# Case Study: An Antibody Fv Against an I78 Family Peptidase Inhibitor

The target is an I78 family peptidase inhibitor from Pseudomonadota.

Target sequence: PPDPNVAPPAPVGRCDAAPVQKLVGKRVSTALVESARRASGAATARTLRPGAMVTMEYRVDRLNLTVDAADTVTAIRCG

Starting antibody, heavy and light variable domains: VH: QVQLVQSGAELKKPGASVKLSCKASGYTFTSHIMSWVKQATGQGLEWIGEIIPEVDFAYYNEKFKGRATLTADKSTSTAYMELRSLRSEDSAVYFCARFPASYGLDIWGTGTTVTVSS VL: DIQMTQSPSSLSASVGDRVTITCKASDHINRRLAWYQQKPGQAPRLLISGASTLQTGVPSRFSGSGTGKDYTLTISSLQPEDFATYYCQQRRSLTLTFGGGTKVEIK

Backbone model:
């Protein structure tokens, strides 16, 4: 089973989406998301898919990768 | 039986370049990150960088940015690390290691020894 | 970059001893920590990921614990094959960084 990041700790860093913008247009994968999270400094990351029911709250330490129906990354933002 | 087979030892002069290879087998090459790690004789481990083979995109330790280039050939399931402008302190064993997204470096190559001497 | 301070740098122990190795991170790493074993002339071997998750094939005498900045590897009853150098490594930040290593030697 995957390591679920069992305890949600207090945020320890900031999120900067600028260094990861070159990933827009690439096919999303678990490897890509984790690499982007590390490069952005974010504590967590999520993929936002068409029609997904996701929370709208802003998280200063979270990276969001928006993908289209073909699994292509269309936008990357912190929040 | 996941394996990472690395190229053979290299003897180089200062100022030269070296390109090391790491051939993967036993898993889907494009599903994992490939990291490169340096270990000088009697020293600890130092991460050089990683490549995401599916999208041919690499991140680097700032210490090596500008001198290291990571590439991957999906058709041969082979990752490459080129190090330019070699110095004596680049003498080390260089490992490739597979990096599953949620875990540590779970499979390591056997290492390639690079010796830089005049 | 997040620095990993590993202690001790070396220790001498006998077969059967309980061995404890610590790593302190310069910033919180959210249990994104792995432990490796390395024997001379060999590549490192992953023992533990996610601070406490034992890798398949690793004996149960190895365990990991910790949170925040402070992490521990424990070997409950040292065996002859456990004399090696051990490294911690964080994967919280982009640049993966390793502790300086702990050489476990025969007393």

Every structure and every binding outcome described here was computed from modelled interfaces, and none was measured. Residues are numbered sequentially along each chain.

1. The first candidate, E50T/D27S, combined heavy-chain E50T in CDR-H2 with light-chain D27S in CDR-L1. It should bind the target far less tightly than the incumbent, here the starting design, by prediction. In the incumbent, heavy-chain Glu50 hydrogen-bonded to target Ser35 and formed a salt bridge with target Arg38, while light-chain Asp27 only grazed target Val12. The model found no reliable placement for either new residue. Threonine carries no charge, so it could not have replaced the salt bridge, which may be part of the reason. The starting design remained the incumbent.

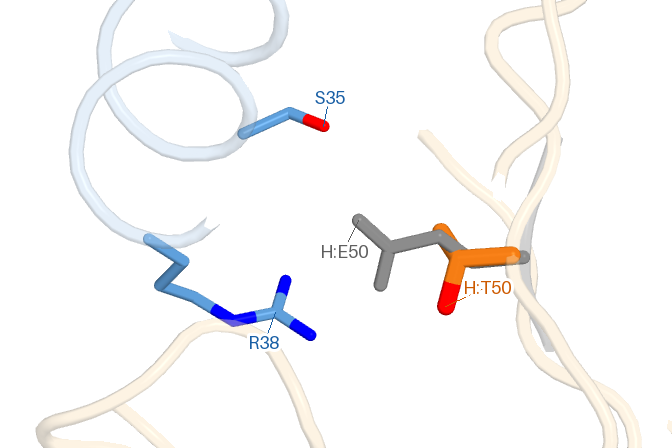
Heavy-chain E50T near target Ser35 and Arg38, laid onto the earlier design's pose, with the old side chain gray, the new one orange and the target's residues blue. Only one of the repeated predictions is pictured each time, with dashes for its possible hydrogen bonds; the discussion ignores those that don't recur across predictions.

2. Candidate V55Q/G50Y paired heavy-chain V55Q in CDR-H2 with light-chain G50Y in CDR-L2. Its predicted standing against the incumbent: it underperformed by a wide margin. Heavy-chain Val55 had packed against target Lys26 and Leu32, whereas light-chain Gly50 had no steady contact with the target. Neither replacement could be placed with confidence. Glutamine's polar side chain was probably a poorer partner for Leu32 than valine, although the pairing leaves the blame undivided. The incumbent was unchanged.

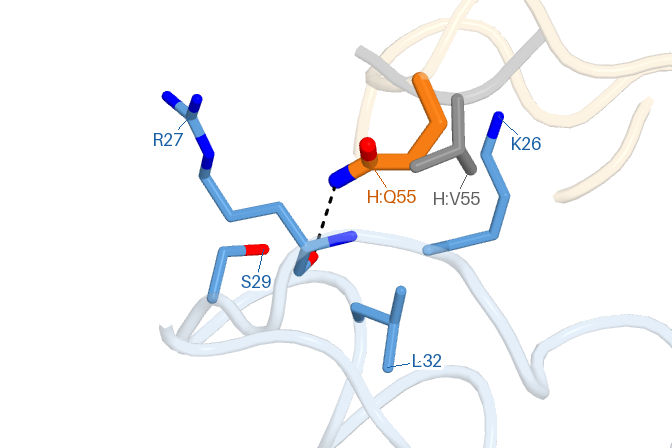
Heavy-chain V55Q with target Lys26, Arg27, Ser29 and Leu32.

3. Candidate I33V/A101E changed two heavy-chain positions, Ile33 in CDR-H1 and Ala101 in CDR-H3. Per the model, it probably impaired recognition of the target severely. Ile33 had packed on target Ala31 and Ser35, and Ala101 on target Thr30 and Glu34. The modelled pose was too uncertain to show what the new side chains did. One plausible cause is that A101E set a negative charge near the target's own Glu34, inviting repulsion. The starting design stayed in place.

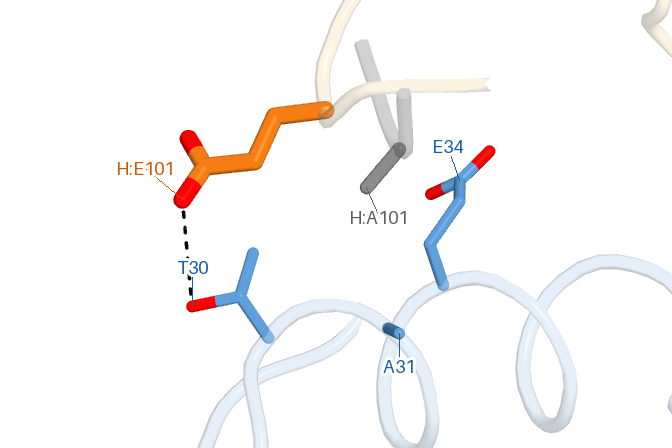
Heavy-chain A101E with target Thr30, Ala31 and Glu34.

4. Candidate R32D/L94E altered two light-chain positions, Arg32 in CDR-L1 and Leu94 in CDR-L3. As for its prediction, the binder ended up binding much worse. Arg32 had packed on target Arg37, despite the like charges, and its side chain had hydrogen-bonded to the backbone of target Ala43. Leu94 had made backbone hydrogen bonds to target Arg38 and packed on target Ala39. No dependable pose emerged for either acid. Glutamate probably suited the nonpolar contact with Ala39 less well than leucine. The incumbent was retained.

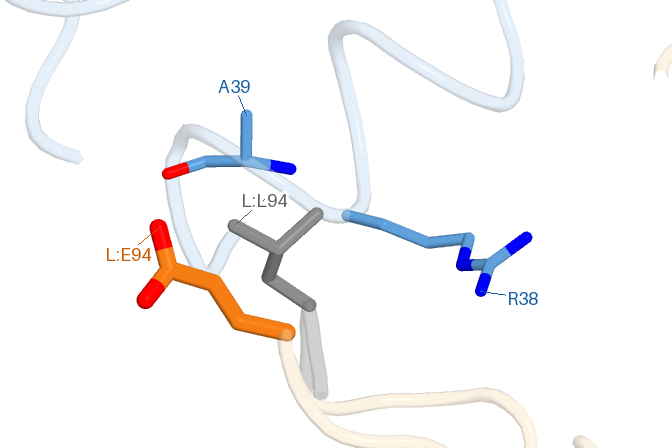
Light-chain L94E with target Arg38 and Ala39.

5. Candidate V55E/Y103F joined heavy-chain V55E in CDR-H2 to heavy-chain Y103F in CDR-H3. In comparison to the incumbent, it showed a large predicted loss of affinity for the target. Val55 had packed on target Lys26 and Leu32, while Tyr103 had touched nothing steadily. The model could not place either replacement securely. A glutamate might have been expected to attract Lys26, but its charge was probably unwelcome beside Leu32. The starting design again carried forward.

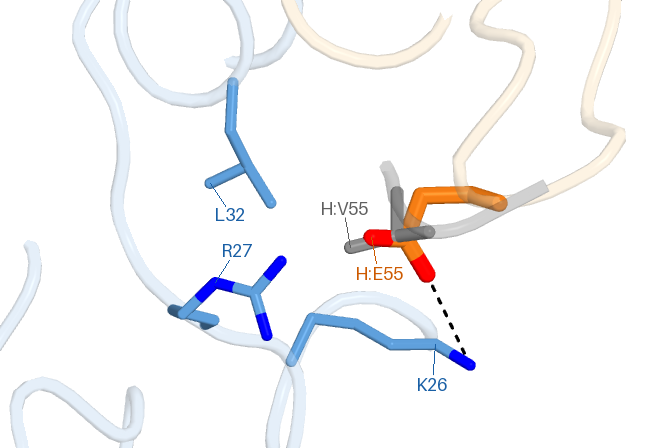
Heavy-chain V55E with target Lys26, Arg27 and Leu32.

6. Candidate A101D/N30L brought together heavy-chain A101D in CDR-H3 and light-chain N30L in CDR-L1. Predicted engagement of the target by this candidate waned sharply. Heavy-chain Ala101 had packed on target Thr30 and Glu34, and light-chain Asn30 had made only a marginal contact with target Ala43. The arrangement of the new residues could not be modelled reliably. Aspartate, like Glu34, is negatively charged, so repulsion may have contributed, but the effect of N30L cannot be separated out. The incumbent stood.

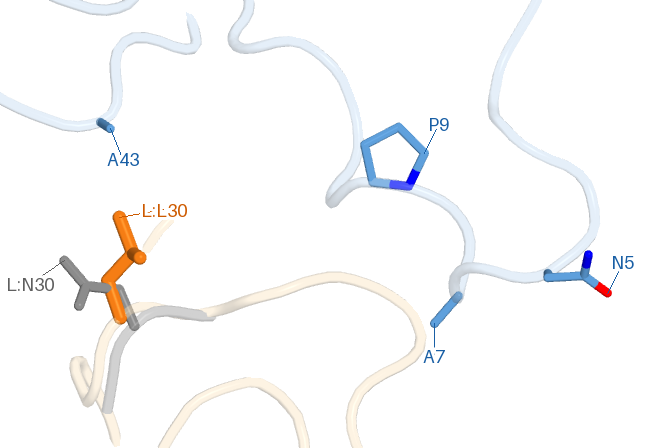
Light-chain N30L with target Asn5, Ala7, Pro9 and Ala43.

7. Candidate F57V/N30S combined heavy-chain F57V in CDR-H2 with light-chain N30S in CDR-L1. It should bind the target more tightly than the incumbent, according to the prediction. Heavy-chain Val57 kept the packing that Phe57 had made on target Lys22 and Leu23. Nearby, the backbone of heavy-chain Ala58 gained a hydrogen bond to Lys22, and Tyr59 gained packing on Lys22 and a side-chain hydrogen bond to the backbone of target Pro19. Light-chain Ser30 lost the marginal contact with target Ala43. The smaller valine may have let its neighbors settle closer, though the mutations were not tested apart. This candidate became the new incumbent.

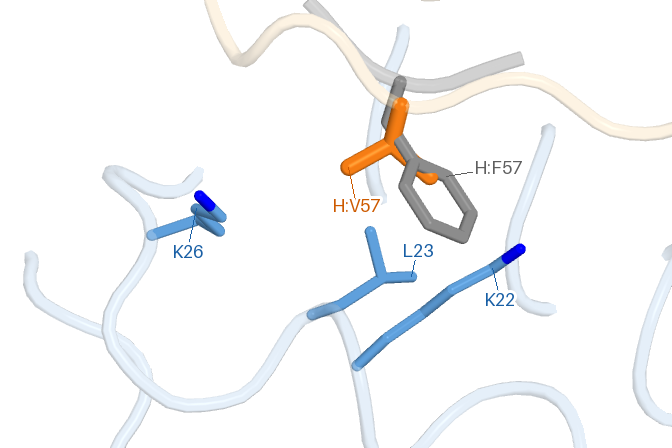
Heavy-chain F57V with target Lys22, Leu23 and Lys26.

8. Candidate Y59V/R92D, built on the new incumbent, paired heavy-chain Y59V in CDR-H2 with light-chain R92D in CDR-L3. Its predicted standing against the incumbent: it underperformed heavily. Heavy-chain Tyr59 had hydrogen-bonded to the backbone of target Pro19 and packed on target Lys22 and Ala39. Light-chain Arg92 had reached the backbone of target Gly41 and Ala42 with its side chain, while its own backbone hydrogen-bonded to target Arg37. The new pose was unreliable. Valine has no hydroxyl with which to keep the bond to Pro19, a likely part of the loss. The F57V/N30S design remained the incumbent.

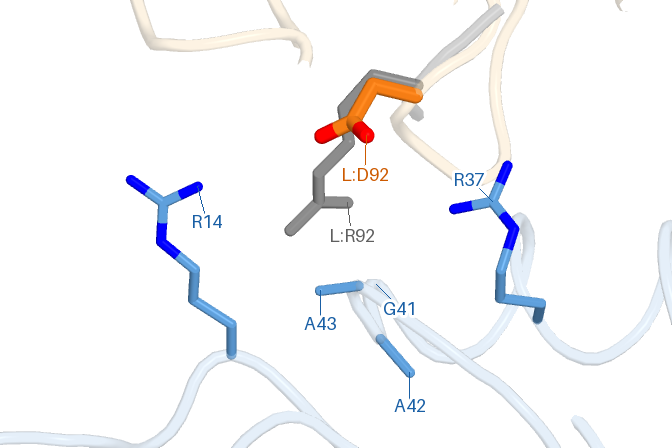
Light-chain R92D near target Arg14, Arg37, Gly41, Ala42 and Ala43, laid onto the earlier design's pose.

9. Candidate H32Y/I33V changed two adjacent heavy-chain residues in CDR-H1. Per the model, it probably enhanced recognition of the target. Tyr32 kept only the faint contact with target Ala31 that His32 had made. Val33 still packed on Ala31 but gave up the packing of Ile33 on target Ser35. Elsewhere, light-chain Arg91 no longer lay close to the like-charged target Arg37. These contacts do not clearly explain the gain, and the two mutations cannot be credited separately. The candidate was carried forward as the incumbent.

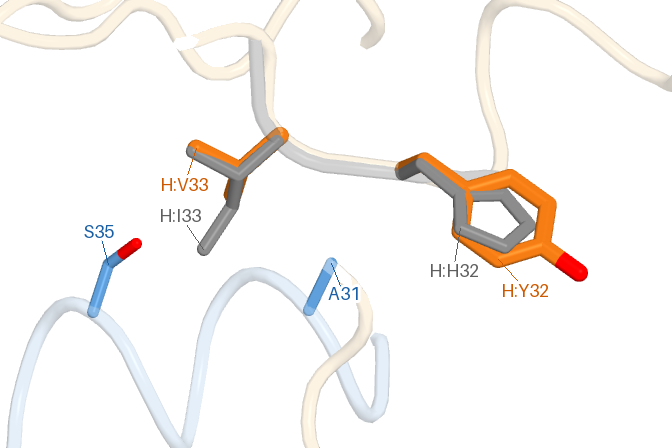
Heavy-chain H32Y and I33V with target Ala31 and Ser35.

10. Candidate A58T/Y103L joined heavy-chain A58T in CDR-H2 to heavy-chain Y103L in CDR-H3. As for its prediction, the binder ended up binding about as well as before. Thr58 preserved the backbone hydrogen bond to target Lys22, and position 103 lacked a steady target contact with either tyrosine or leucine. Light-chain Arg91 again lay near the like-charged target Arg37, without a visible net penalty. The tie probably reflects a bond at position 58 that depends on the backbone rather than the side chain. The H32Y/I33V design stayed the incumbent.

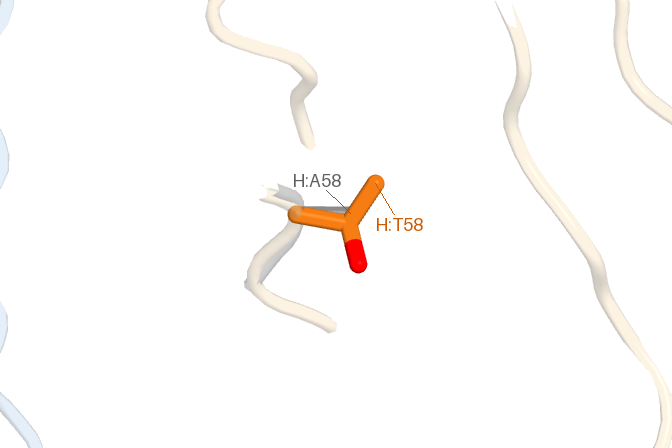
Heavy-chain A58T, with no target residue close enough to be drawn.

11. Candidate A101L/D27Y combined heavy-chain A101L in CDR-H3 with light-chain D27Y in CDR-L1. In comparison to the incumbent, it showed a large predicted loss of affinity for the target. Yet heavy-chain Leu101 still packed on target Thr30 and Glu34, and light-chain Tyr27 gained packing on target Val12 and a side-chain hydrogen bond to its backbone. The contacts therefore do not explain the result. Crowding by leucine, which is larger than alanine, is one possibility. The incumbent did not change.

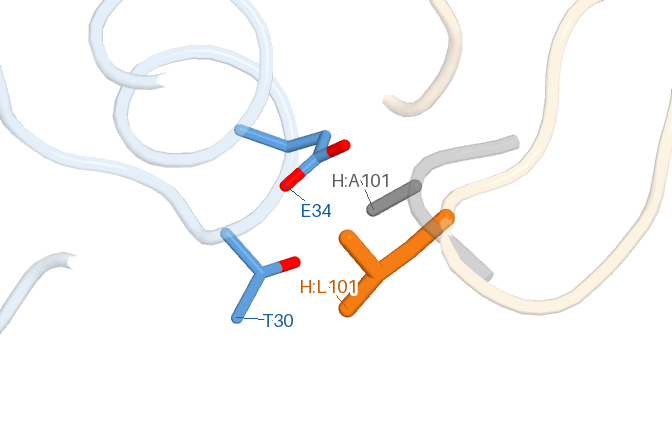
Heavy-chain A101L with target Thr30 and Glu34.

12. Candidate Y32W/A101S altered heavy-chain Tyr32 in CDR-H1 and heavy-chain Ala101 in CDR-H3. Predicted engagement of the target by this candidate waned markedly. Trp32 lost the faint contact with target Ala31, and Ser101 lost the packing that Ala101 had made on target Thr30 and Glu34. Serine is only slightly larger than alanine but more polar, which may have made it less suited to this packing. Tryptophan's larger ring system may also have mattered, and the pair does not separate the two. The incumbent was kept.

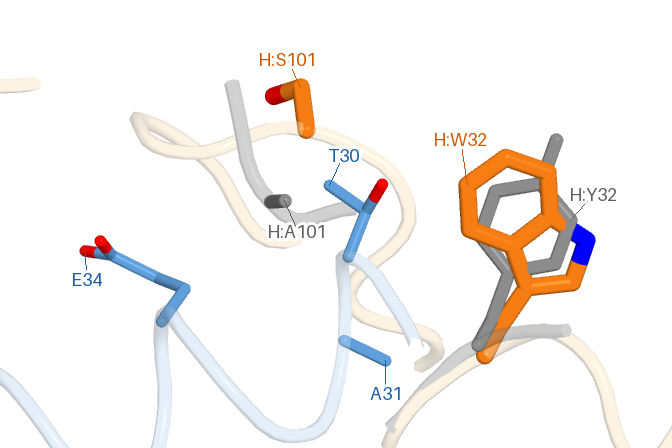
Heavy-chain Y32W and A101S with target Thr30, Ala31 and Glu34.

13. Candidate Y59V/R32I paired heavy-chain Y59V in CDR-H2 with light-chain R32I in CDR-L1. It should bind the target far less tightly than the incumbent, by prediction. Heavy-chain Tyr59 had hydrogen-bonded to the backbone of target Pro19 and packed on target Lys22 and Ala39. Light-chain Arg32 had packed on target Arg37 and hydrogen-bonded to the backbone of target Ala43. The replacements had no trustworthy modelled position. Neither valine nor isoleucine has a side chain able to hydrogen-bond, so both of those bonds were probably forfeited. The incumbent held.

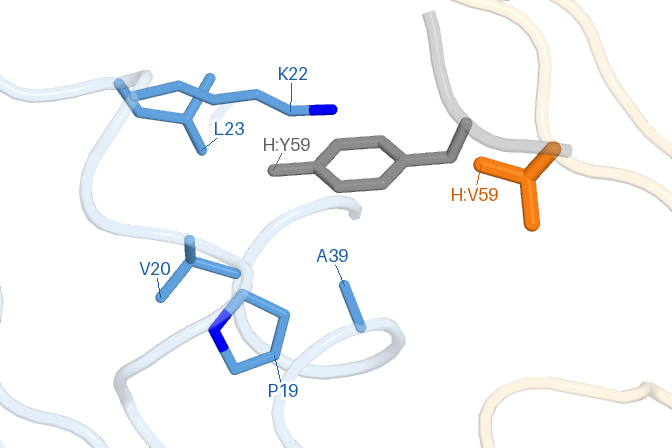
Heavy-chain Y59V with target Pro19, Val20, Lys22, Leu23 and Ala39.

14. Candidate R32W/R92Y replaced two light-chain arginines, one in CDR-L1 and one in CDR-L3. Its predicted standing against the incumbent: it underperformed by a large margin. Trp32 made only slight contact with target Glu34, losing Arg32's packing on target Arg37 and its hydrogen bond to the backbone of target Ala43. Tyr92 kept the backbone bond to Arg37 and packed on Ala43, but lost the side-chain bonds to the backbone of target Gly41 and Ala42. Heavy-chain Ala101 also lost its packing on Glu34, and light-chain Ser93 its backbone bond to target Arg38. The lost hydrogen bonds probably outweighed any relief from like charges near Arg37. The incumbent remained.

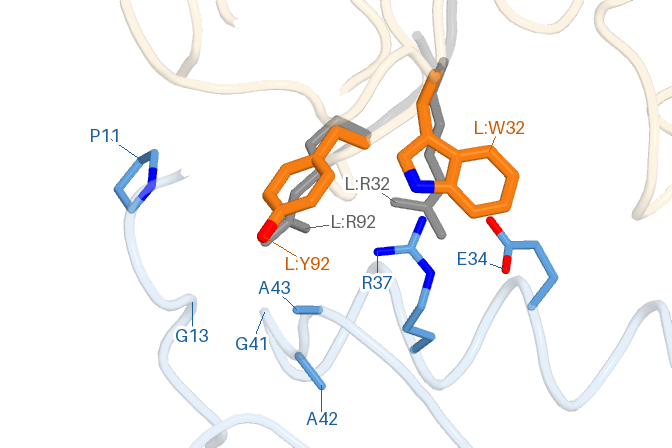
Light-chain R32W and R92Y with target Pro11, Gly13, Glu34, Arg37, Gly41, Ala42 and Ala43.

15. Candidate R32Y/S93A changed light-chain Arg32 in CDR-L1 and light-chain Ser93 in CDR-L3. Per the model, it probably impaired recognition of the target badly. Tyr32 nevertheless retained packing on target Arg37 and a side-chain hydrogen bond to the backbone of target Ala43, and Ala93 kept the backbone hydrogen bond to target Arg38. The binder's overall pose shifted, however, so similar local contacts did not mean an equivalent interface. Why the shift should cost so much is not evident from the contacts. The incumbent was not replaced.

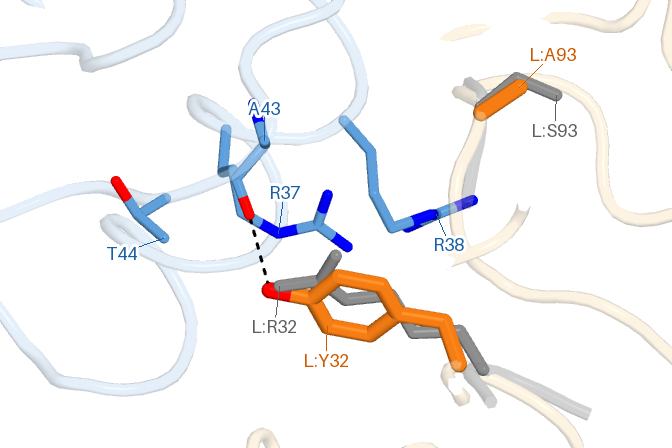
Light-chain R32Y and S93A with target Arg37, Arg38, Ala43 and Thr44.

16. Candidate V57I/L94F combined heavy-chain V57I in CDR-H2 with light-chain L94F in CDR-L3. As for its prediction, the binder ended up binding much worse. Heavy-chain Val57 had packed on target Lys22 and Leu23. Light-chain Leu94 had packed on target Ala39 and shared backbone hydrogen bonds with target Arg38. No secure pose was obtained. Both new side chains are larger and nonpolar, so crowding is a reasonable suspicion, but the data cannot assign it to either position. The incumbent continued.

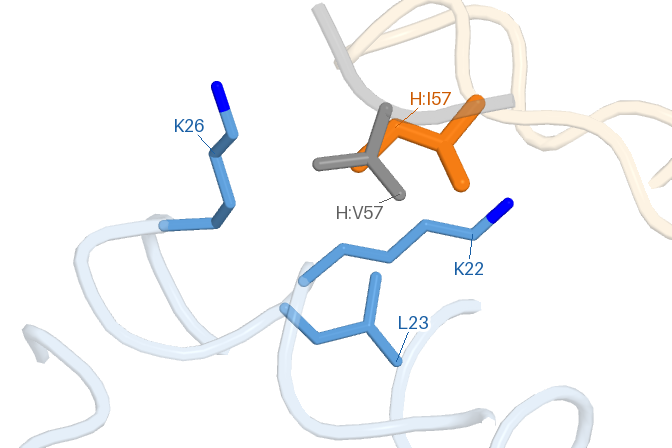
Heavy-chain V57I with target Lys22, Leu23 and Lys26.

17. Candidate R91K/L96N altered two light-chain residues in CDR-L3. In comparison to the incumbent, it showed a large predicted loss of affinity for the target. Arg91 had packed on and formed a salt bridge with target Glu34. Lys91 kept only the backbone hydrogen bond to target Arg37 and came near the like-charged target Arg38. Asn96 exchanged leucine's packing on Arg38 for a hydrogen bond. Heavy-chain Phe99 and Tyr103 gained packing on Glu34, and heavy-chain Ile52 on target Leu32, but Phe99 lost Arg38, Ala101 lost Glu34 and light-chain Ser93 lost its backbone bond to Arg38. Loss of the salt bridge probably weighed heavily. The incumbent stayed.

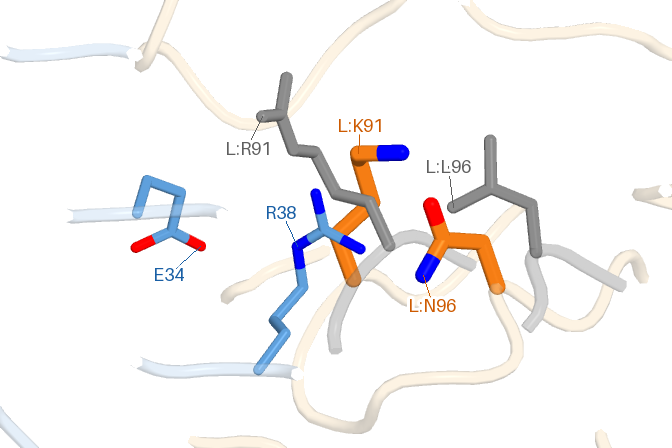
Light-chain R91K and L96N with target Glu34 and Arg38.

18. Candidate A101R/D27Q paired heavy-chain A101R in CDR-H3 with light-chain D27Q in CDR-L1. Predicted engagement of the target by this candidate waned greatly. Heavy-chain Arg101 still packed on target Thr30 but no longer on target Glu34, despite their opposite charges. Light-chain position 27 had no steady contact before or after. Arginine's much greater size may have been poorly accommodated where alanine had fitted. The incumbent was left standing.

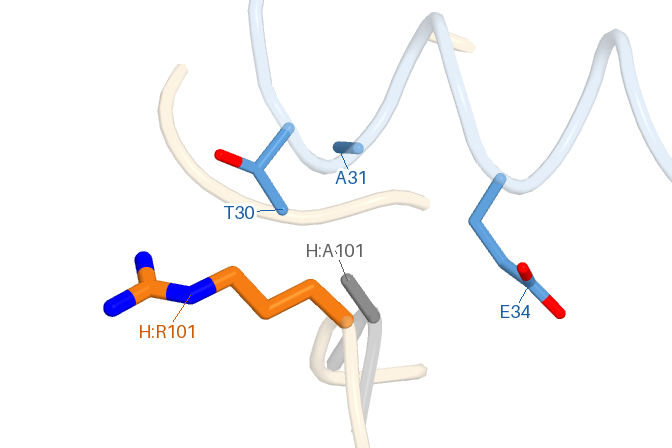
Heavy-chain A101R with target Thr30, Ala31 and Glu34.

The best design overall was therefore the H32Y/I33V candidate from the ninth trial, which also carried F57V/N30S from the seventh. It was predicted to bind better than the starting antibody.

Final antibody, heavy and light variable domains: VH: QVQLVQSGAELKKPGASVKLSCKASGYTFTSYVMSWVKQATGQGLEWIGEIIPEVDVAYYNEKFKGRATLTADKSTSTAYMELRSLRSEDSAVYFCARFPASYGLDIWGTGTTVTVSS VL: DIQMTQSPSSLSASVGDRVTITCKASDHISRRLAWYQQKPGQAPRLLISGASTLQTGVPSRFSGSGTGKDYTLTISSLQPEDFATYYCQQRRSLTLTFGGGTKVEIK

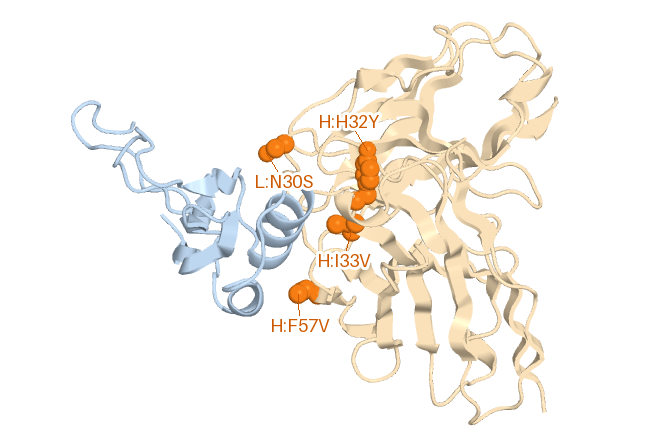
The whole final complex, with the target pale blue, the binder pale orange and the side chains that differ from the start shown as orange spheres.

What this target wants from a binder, as far as the predictions show, is a close fit around its helices joined to well-placed polar contacts. On the heavy chain, they favor small nonpolar side chains at positions 55, 57 and 101. Valine at 55 met Lys26 and Leu32, and both polar replacements accompanied large losses. Valine at 57 appeared in an improved pair, while isoleucine appeared in a poor one. Alanine at 101 faced Thr30 and Glu34, and five different replacements, all larger, fared badly, though never alone.

Tyrosine at heavy-chain 59 offers both a ring and a hydroxyl, and valine there failed with two different partners. Glutamate at 50 suits Ser35 and Arg38, although only one replacement was tried. Tyrosine at 32 and valine at 33 were favored together. Position 58 looks more tolerant, since its contact comes from the backbone.

On the light chain, the predictions favor arginine at 32 and 92, where side chains reach the backbone of the loop at residues 41 to 43, and at 91, where arginine pairs with Glu34. Leucine at 94 and 96 supplies packing on Ala39 and Arg38. Each of these lessons rests on paired mutations and remains provisional.

The changes to avoid are acids beside Glu34, polar groups against Leu32, added bulk at heavy-chain 101, and the loss of side chains that bond to the target's backbone. Keeping a contact, or adding one, did not guarantee a better prediction: the whole pose has to hold.